# Designing a minibinder against a POTRA domain-containing protein

A β-sheet poses two chemical problems for a binder: its open edge needs backbone hydrogen bonds, and its face mixes greasy, aromatic and polar side chains that need different partners. The target here was a POTRA domain-containing protein from Pseudomonadota.

Target sequence: TRAATLALTFDSGPTFTIGALDVSGVRRYPEKIVHDVNPLAAGEIYDAKRITELQRQLQNTPYYASVAIDVADDVARPLDSPIHVKVSEYPYNSVRGGIGYATDTGPHIQGSYTYLDTFGAAWPLSVSGRIDQIQQYGQVQLSMPPGPRAWTNSILASYT

Starting binder, 90 residues: DPYEEFIEANNPEEGDKLMSEALDKVLEVFEELKAKKGSLNSESLIKVFEALKAIFEGNVEHYEEEGDEERAEAFKKNIETIEKIIEVLQ

Folding the sequences together gives this model.
């Protein structure tokens, strides 16, 4: 009786470690914000879940309309692989306003305003309100920029 | 049947103008509503605009300390409009 053995070898390539964070697309808001929300440490072993976390942290801030992250994965140079973060930034100011009608509340008007650079320090301010025949309500939220390791602080006031 | 506009400003001059125009429009809308209803008596909206006024007063202090008198004056003018809005909401 003769047995045949099939040996399969899988080579996942070298272990990659994370190098510097290289940011592009920053024109309005301090680049420090990107570095402060970055959960990665230099020399950390590459993990796609960690890159996804960086993207999520950046997308959870109010400043960036898009975030694209690319990690250099040159197998010949796996240590200190740069992380390239490209952002596009929302404008400083935006306003939205409108009118409408709902069967249960009748005609209404609403508006909102966003200002992302309060105090010249990238403090997001958001103001919104609505008036209809039954009720009137509004909201003001002022937040600090996120701090190291994505800590954020905000003050929210809502009035009904 | 809903009607909605969305406007953005890409530099400080456009932003200051947009803010002033938005506040003027809000004042105009509330004046028209008060003329039709006689009284708005909106405590909740008054508190919103009082909070906004306080934040803008902080901006005025910031720009005065930095010597940016044009931006400080822009926020002072917006505060005056907010004060009129609060009065109309009474």
């Amino acid at each position: 009786t003769r047995a045949a053995t099939l040996a399969l070898t899988f080579d996942s390539g070298p272990t990659f470690t994370i190098g510097a964070l290289d940011v592009s697309g920053v024109r309005r808001y301090p680049e420090k914000i990107v570095h402060d929300v970055n959960p990665l440490a230099a020399g950390e072993i590459y993990d796609a879940k960690r890159i996804t976390e960086l993207q999520r942290q950046l997308q959870n801030t109010p400043y960036y309309a898009s975030v694209a992250i690319d990690v250099a994965d040159d197998v010949a140079r796996p240590l200190d692989s740069p992380i390239h973060v490209k952002v596009s930034e929302y404008p400083y100011n935006s306003v939205r306003g409108g009118i409408g009608y709902a069967t249960d509340t009748g005609p209404h008007i609403q508006g909102s305003y966003t200002y992302l650079d309060t105090f010249g320090a990238a403090w997001p301010l958001s103001v919104s309100g609505r008036i209809d025949q039954i009720q009137q309500y509004g909201q003001v939220q002022l937040s600090m920029p996120p701090g190291p390791r994505a800590w954020t602080n905000s003050i929210l006031a809502s009035y009904t | 049947d809903p009607y909605e506009e969305f406007i953005e400003a890409n530099n400080p001059e456009e932003g200051d103008k947009l803010m002033s125009e938005a506040l003027d429009k809000v004042l105009e809308v509330f004046e028209e509503l008060k003329a039709k209803k006689g009284s708005l008596n909106s405590e909740s909206l008054i508190k919103v605009f009082e909070a906004l006024k306080a934040i803008f007063e902080g901006n005025v202090e910031h720009y005065e300390e930095e010597g940016d008198e044009e931006r400080a004056e822009a926020f002072k003018k917006n505060i005056e409009t907010i004060e009129k809005i609060i009065e109309v909401l009474q």

The starting binder paired a short strand with target N93–I99 and laid helices across the sheet. Every structure and binding change below was computed by a model, and none was measured.

## The edge strand and neighboring helices

Honestly, the F6→I mutant looked like an improvement in predicted binding. The phenylalanine had rested on target S94 and R96. Isoleucine kept R96, while binder E8 picked up S94. A compact aliphatic group may have suited this spot better than a ring. The change was kept.

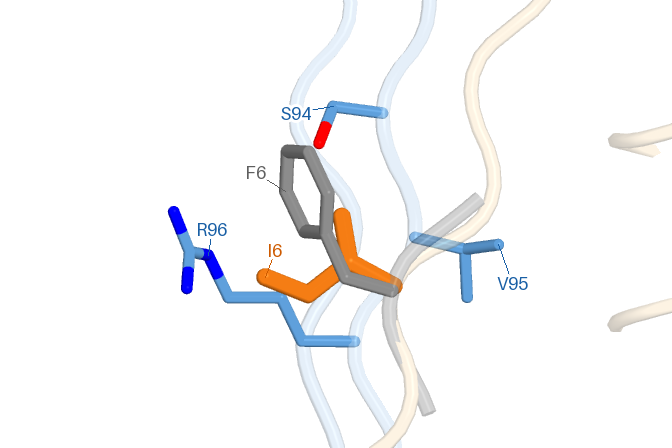
F6→I beside target S94, V95 and R96, with the old side chain gray, the new one orange and target residues blue. Throughout, dashed lines are the polar contacts of just the one model drawn; the discussion ignores those that don't recur across predictions.

What L18→M did to predicted binding was weaken it sharply. Leucine had packed against target V95, whereas methionine reached N93, S94 and Y113. Despite gains elsewhere, the binder lost contacts with target Y92, I131 and Q136, so the longer chain may have shifted the helices.

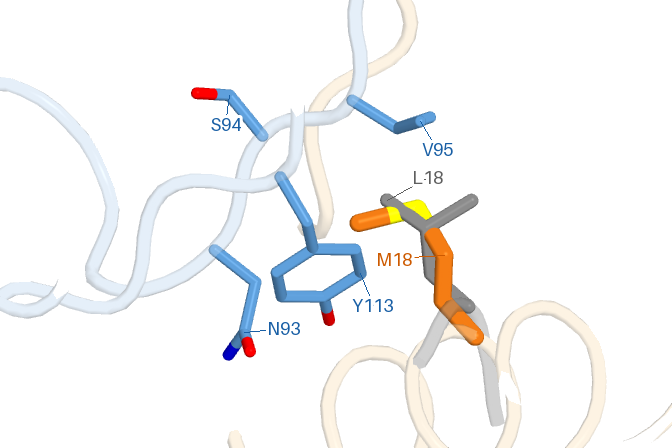
L18→M near target N93, S94, V95 and Y113.

For R71→G, the computed verdict was a badly impaired binder. Arginine had hydrogen-bonded to target Y115, and glycine made no lasting contact. Binder Y63 bonded to Y115 instead, apparently without compensating. Glycine may also have loosened the third helix.

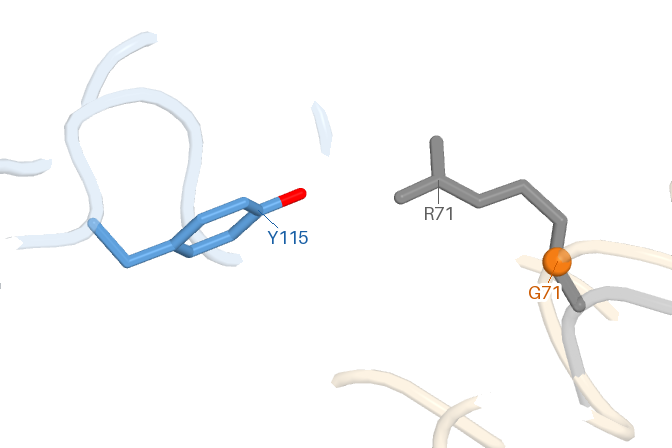
R71→G beside target Y115.

P2→Y/I6→E/L18→F/L33→W, compared with the best design so far, produced far looser predicted binding. The original residues had lain near target I99, R96, V95 and I131, respectively. The mutant could not be placed reliably, so the added aromatic bulk and the new charge were only suspects.

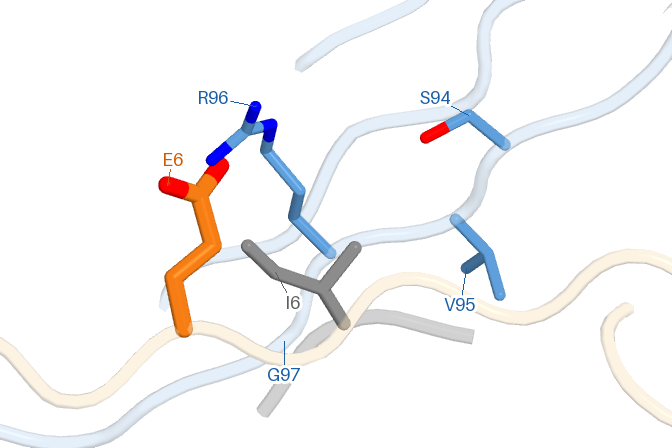
I6→E near target S94–G97, with the mutant overlaid on the earlier design's pose.

The modeled complex suggested that P12→I greatly loosened binding. Both residues packed against target Y92, so the contacts offered no explanation. Proline may have helped shape the start of the first helix.

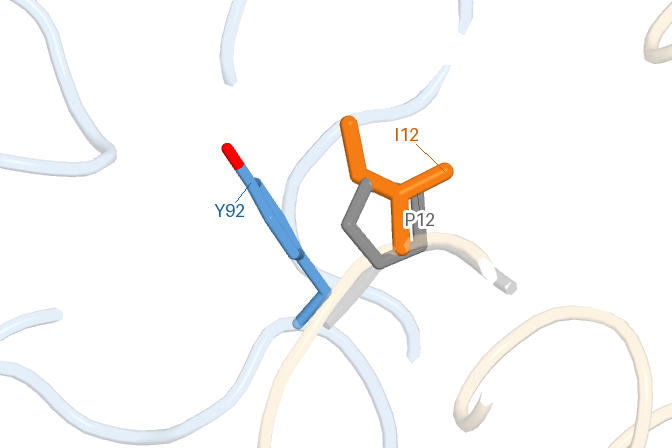
P12→I beside target Y92.

## The strand, its loop and the helical face

The predicted outcome of I6→L/N10→D was a more stable complex. Leucine kept the contact with target R96. Binder position 10 went from grazing target R28 to a hydrogen bond involving backbone, although binder E4 lost its salt bridge to R96. An acid near an arginine made chemical sense, but neither change was tested alone. Both were carried forward.

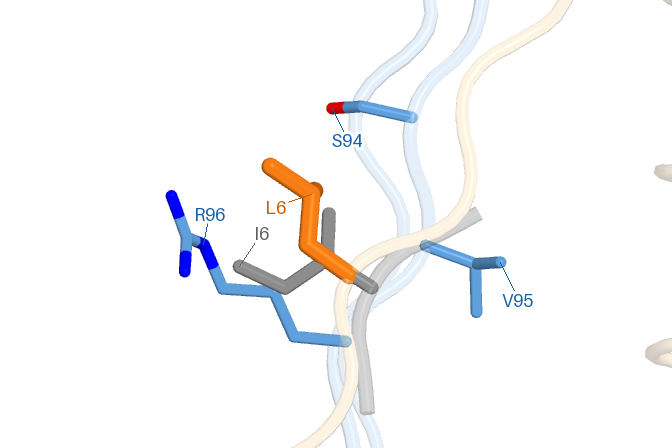
I6→L alongside target S94, V95 and R96.

E5→G/A9→M/S42→P/S44→Q looked like a big step backward in the model. Binder E5 and A9 had paired with the backbone of target G97 and N93, S42 had brushed Q136, and S44 had rested on Y159. No dependable pose emerged, and no single change could be blamed.

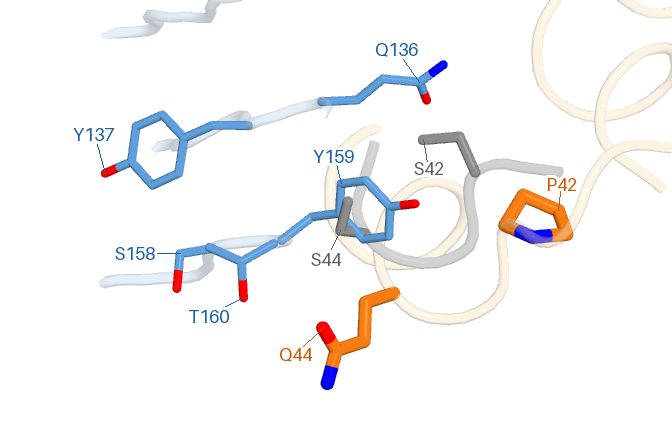
S44→Q and S42→P near target Q136, Y137 and S158–T160.

S42→N/N59→Q weakened predicted binding severely. Position 42 still only grazed target Q136, while Q59 kept the bond to the F119 backbone and added packing on T118 and F119. Farther away, binder I7 lost target V95, and binder M19 lost its bond to Y113 and its packing on Y115. Those losses may have outweighed the local gain.

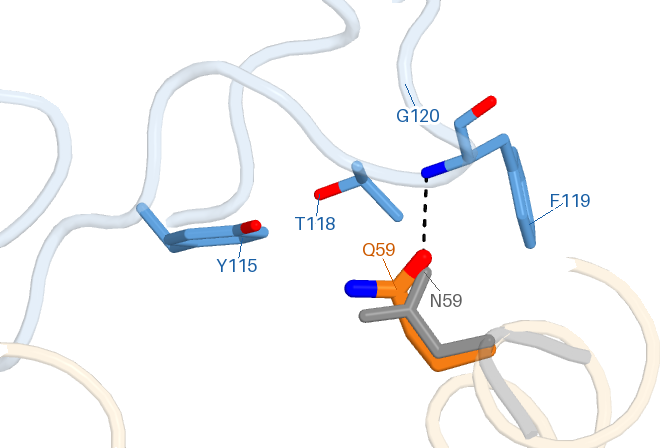
N59→Q among target Y115, T118, F119 and G120.

On L18→V, the model's verdict was a much poorer binder. Leucine had by now spanned target V95 and Y113, but valine reached only V95, and the same binder I7 and M19 contacts disappeared. With methionine also faring badly, the site seemed to need leucine's particular shape. The design still carried L18.

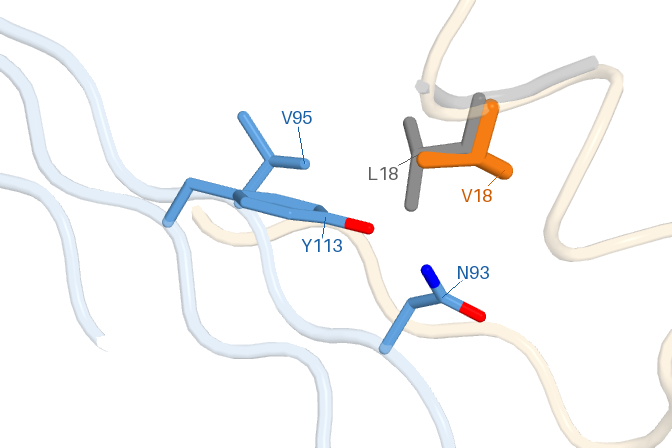
L18→V near target N93, V95 and Y113.

I7→G/S42→N/F56→M/N59→Q gave tighter predicted binding than the best design so far. Glycine gave up side-chain packing on target V95 but kept the backbone bond. The strand pairing shifted: binder E4 replaced E5 opposite target G97, and binder Y3 left I99 to lie against R96 and Q110. N42 bonded to the target Q136 backbone, Q59 engaged T118 and F119, and M56, like the phenylalanine, only skimmed L125.

Since S42→N/N59→Q had fared badly alone, the difference lay with I7→G, F56→M or both. Glycine may have let the strand settle differently. All four changes were kept.

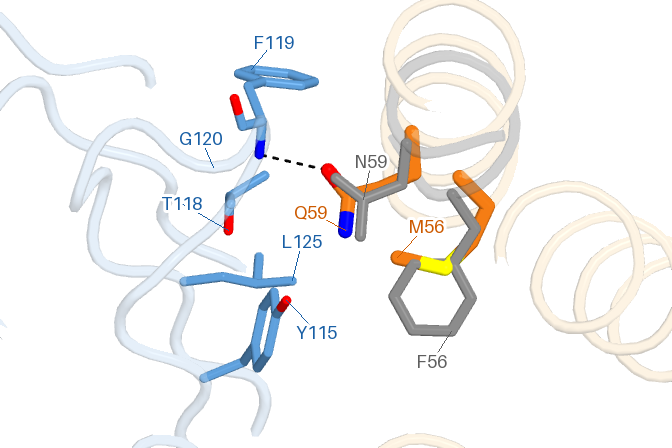
N59→Q and F56→M near target Y115, T118–G120 and L125.

## The N-terminal segment and first helix

In the modeled complex, D1→S/E4→R/E5→M/L33→E left binding about the same. Serine added bonds to the backbone of target I99 and G100, M5 packed on S94 and R96, and position 33 moved from target Q136 to I131. R4 kept the backbone bond to G97 despite the charge reversal. The new contacts brought no net benefit, and the changes were dropped.

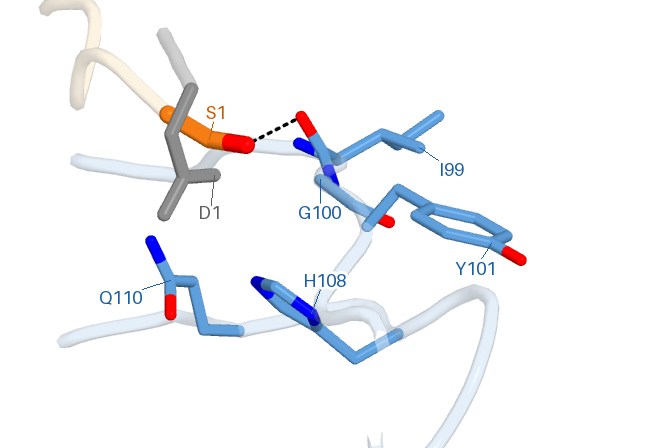
D1→S near target I99–Y101, H108 and Q110.

L6→W/A9→F was predicted to destabilize the complex heavily. Tryptophan kept leucine's contacts with target V95–G97. F9 added packing on N93 and V95 but lost alanine's backbone pairing with Y92. Binder M19 and A22 also lost contacts with the target Y113/Y115 patch, suggesting that extra bulk on the strand displaced the helix.

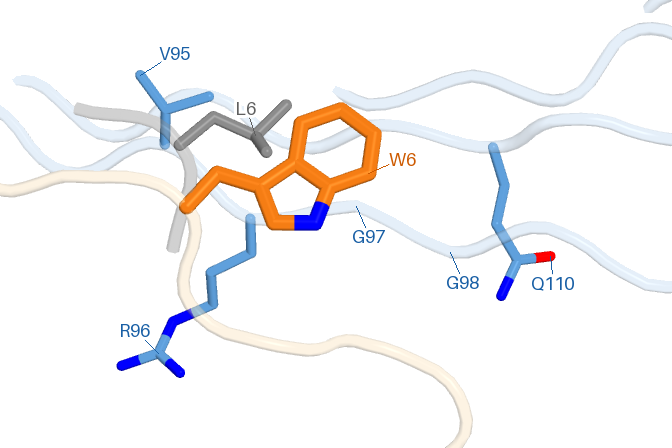
L6→W beside target V95–G98 and Q110.

The M19→K mutant looked like a step backward in predicted binding. Methionine had covered target Y113 and Y115 and made a hydrogen bond to Y113 through its backbone. Lysine kept only the Y113 packing, and binder L18 and A22 lost that ring. A charged tip probably suited this aromatic patch less well, so methionine stayed.

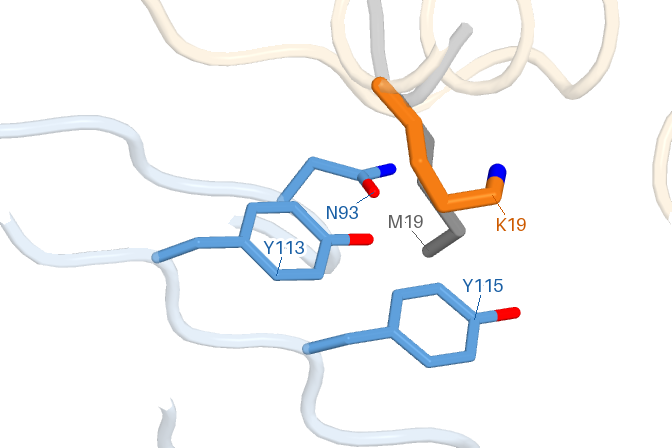
M19→K near target N93, Y113 and Y115.

L6→I left predicted binding essentially as it was. Isoleucine kept the backbone bond to target V95 and the packing on V95 and R96, losing only G97. That hinted that N10→D drove the earlier paired gain, though the strand had shifted since. Leucine was retained.

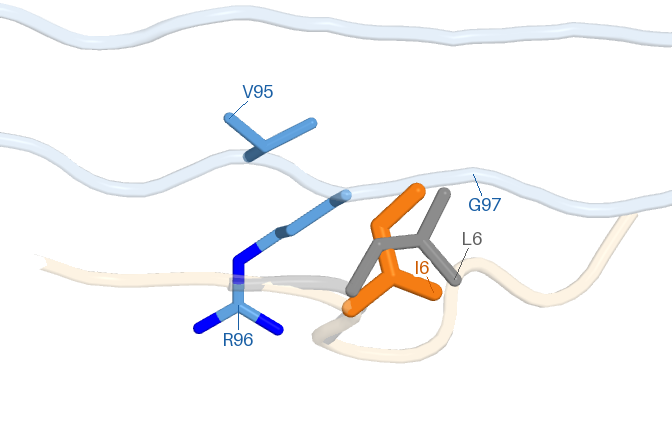
L6→I alongside target V95, R96 and G97.

For P2→E/D10→T, the computed verdict was an equivalent binder. Position 2 stayed at the fringe of the interface, near target G97. Threonine traded aspartate's salt bridge with target R28 for packing on R28 and P91, so that charge pair appeared replaceable. Neither change was kept.

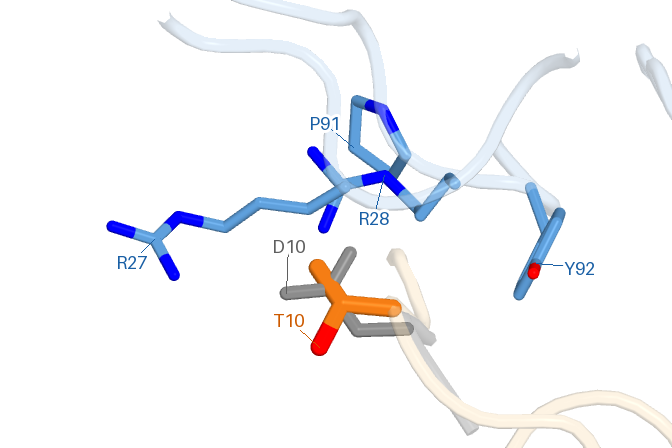
D10→T near target R27, R28, P91 and Y92.

D1→V/E4→P produced about the same predicted binding as the best design so far. Position 1 had no persistent contact either way. Proline kept the backbone bond to target G97, presumably through its carbonyl, since it has no amide hydrogen. These changes were also set aside.

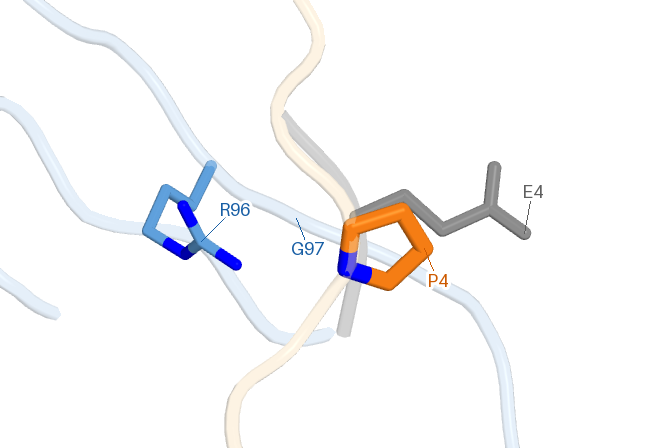
E4→P beside target R96 and G97.

The model suggested that D1→N/E5→G/E8→D/L18→F loosened binding drastically. Binder D1 had been free, E5 had grazed target V95 and R96, E8 had rested on P91, and L18 had bridged V95 and Y113. The mutant had no trustworthy pose. E5→G and L18→F had each appeared in another such mutant, but neither was isolated.

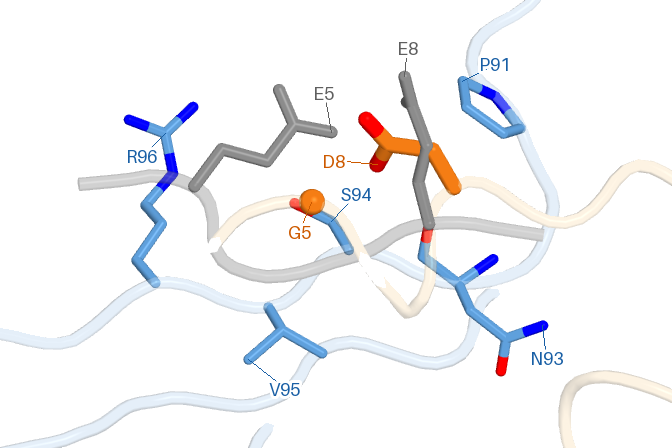
E8→D and E5→G near target P91 and N93–R96.

## The whole interface

The best design overall was the I7→G/S42→N/F56→M/N59→Q mutant, which also carried F6→L/N10→D relative to the start. Its predicted binding was far better than the starting binder's, with a confidently modeled interface.

Final sequence: DPYEELGEADNPEEGDKLMSEALDKVLEVFEELKAKKGSLNNESLIKVFEALKAIMEGQVEHYEEEGDEERAEAFKKNIETIEKIIEVLQ

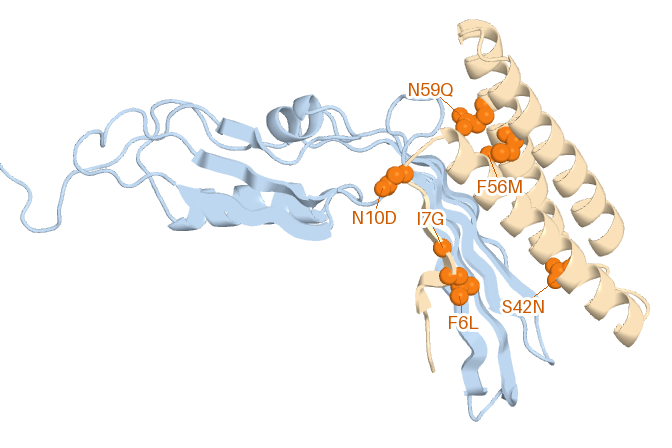
The final complex, with the target pale blue, the binder pale orange and side chains that differ from the start as orange spheres.

The predictions favored a binder strand paired with the backbone of target Y92, N93, V95 and G97, with leucine or isoleucine at binder position 6. Glycine at 7 and alanine at 9 accompanied the best pairing. On the sheet face, they favored binder L18 across target V95 and Y113, M19 over Y113 and Y115, R71 bonding to Y115, and P12 at the start of the helix.

Binder F30, V48, L52 and I55 covered target I131, V140, V127, L125 and L142, though their side chains were never varied. At the rim, binder N42, Q59 and H62 bonded to target backbone at Q136 and F119, but the N42/Q59 pair was favored only alongside G7/M56.

Binder positions 1, 2, 4 and 10 appeared tolerant. The predictions argued against replacing L18, P12 or R71, putting lysine at 19, or placing large aromatics at 6 and 9 together. Extra contacts did not reliably help, especially when the binder's hold on target Y113 and Y115 slipped.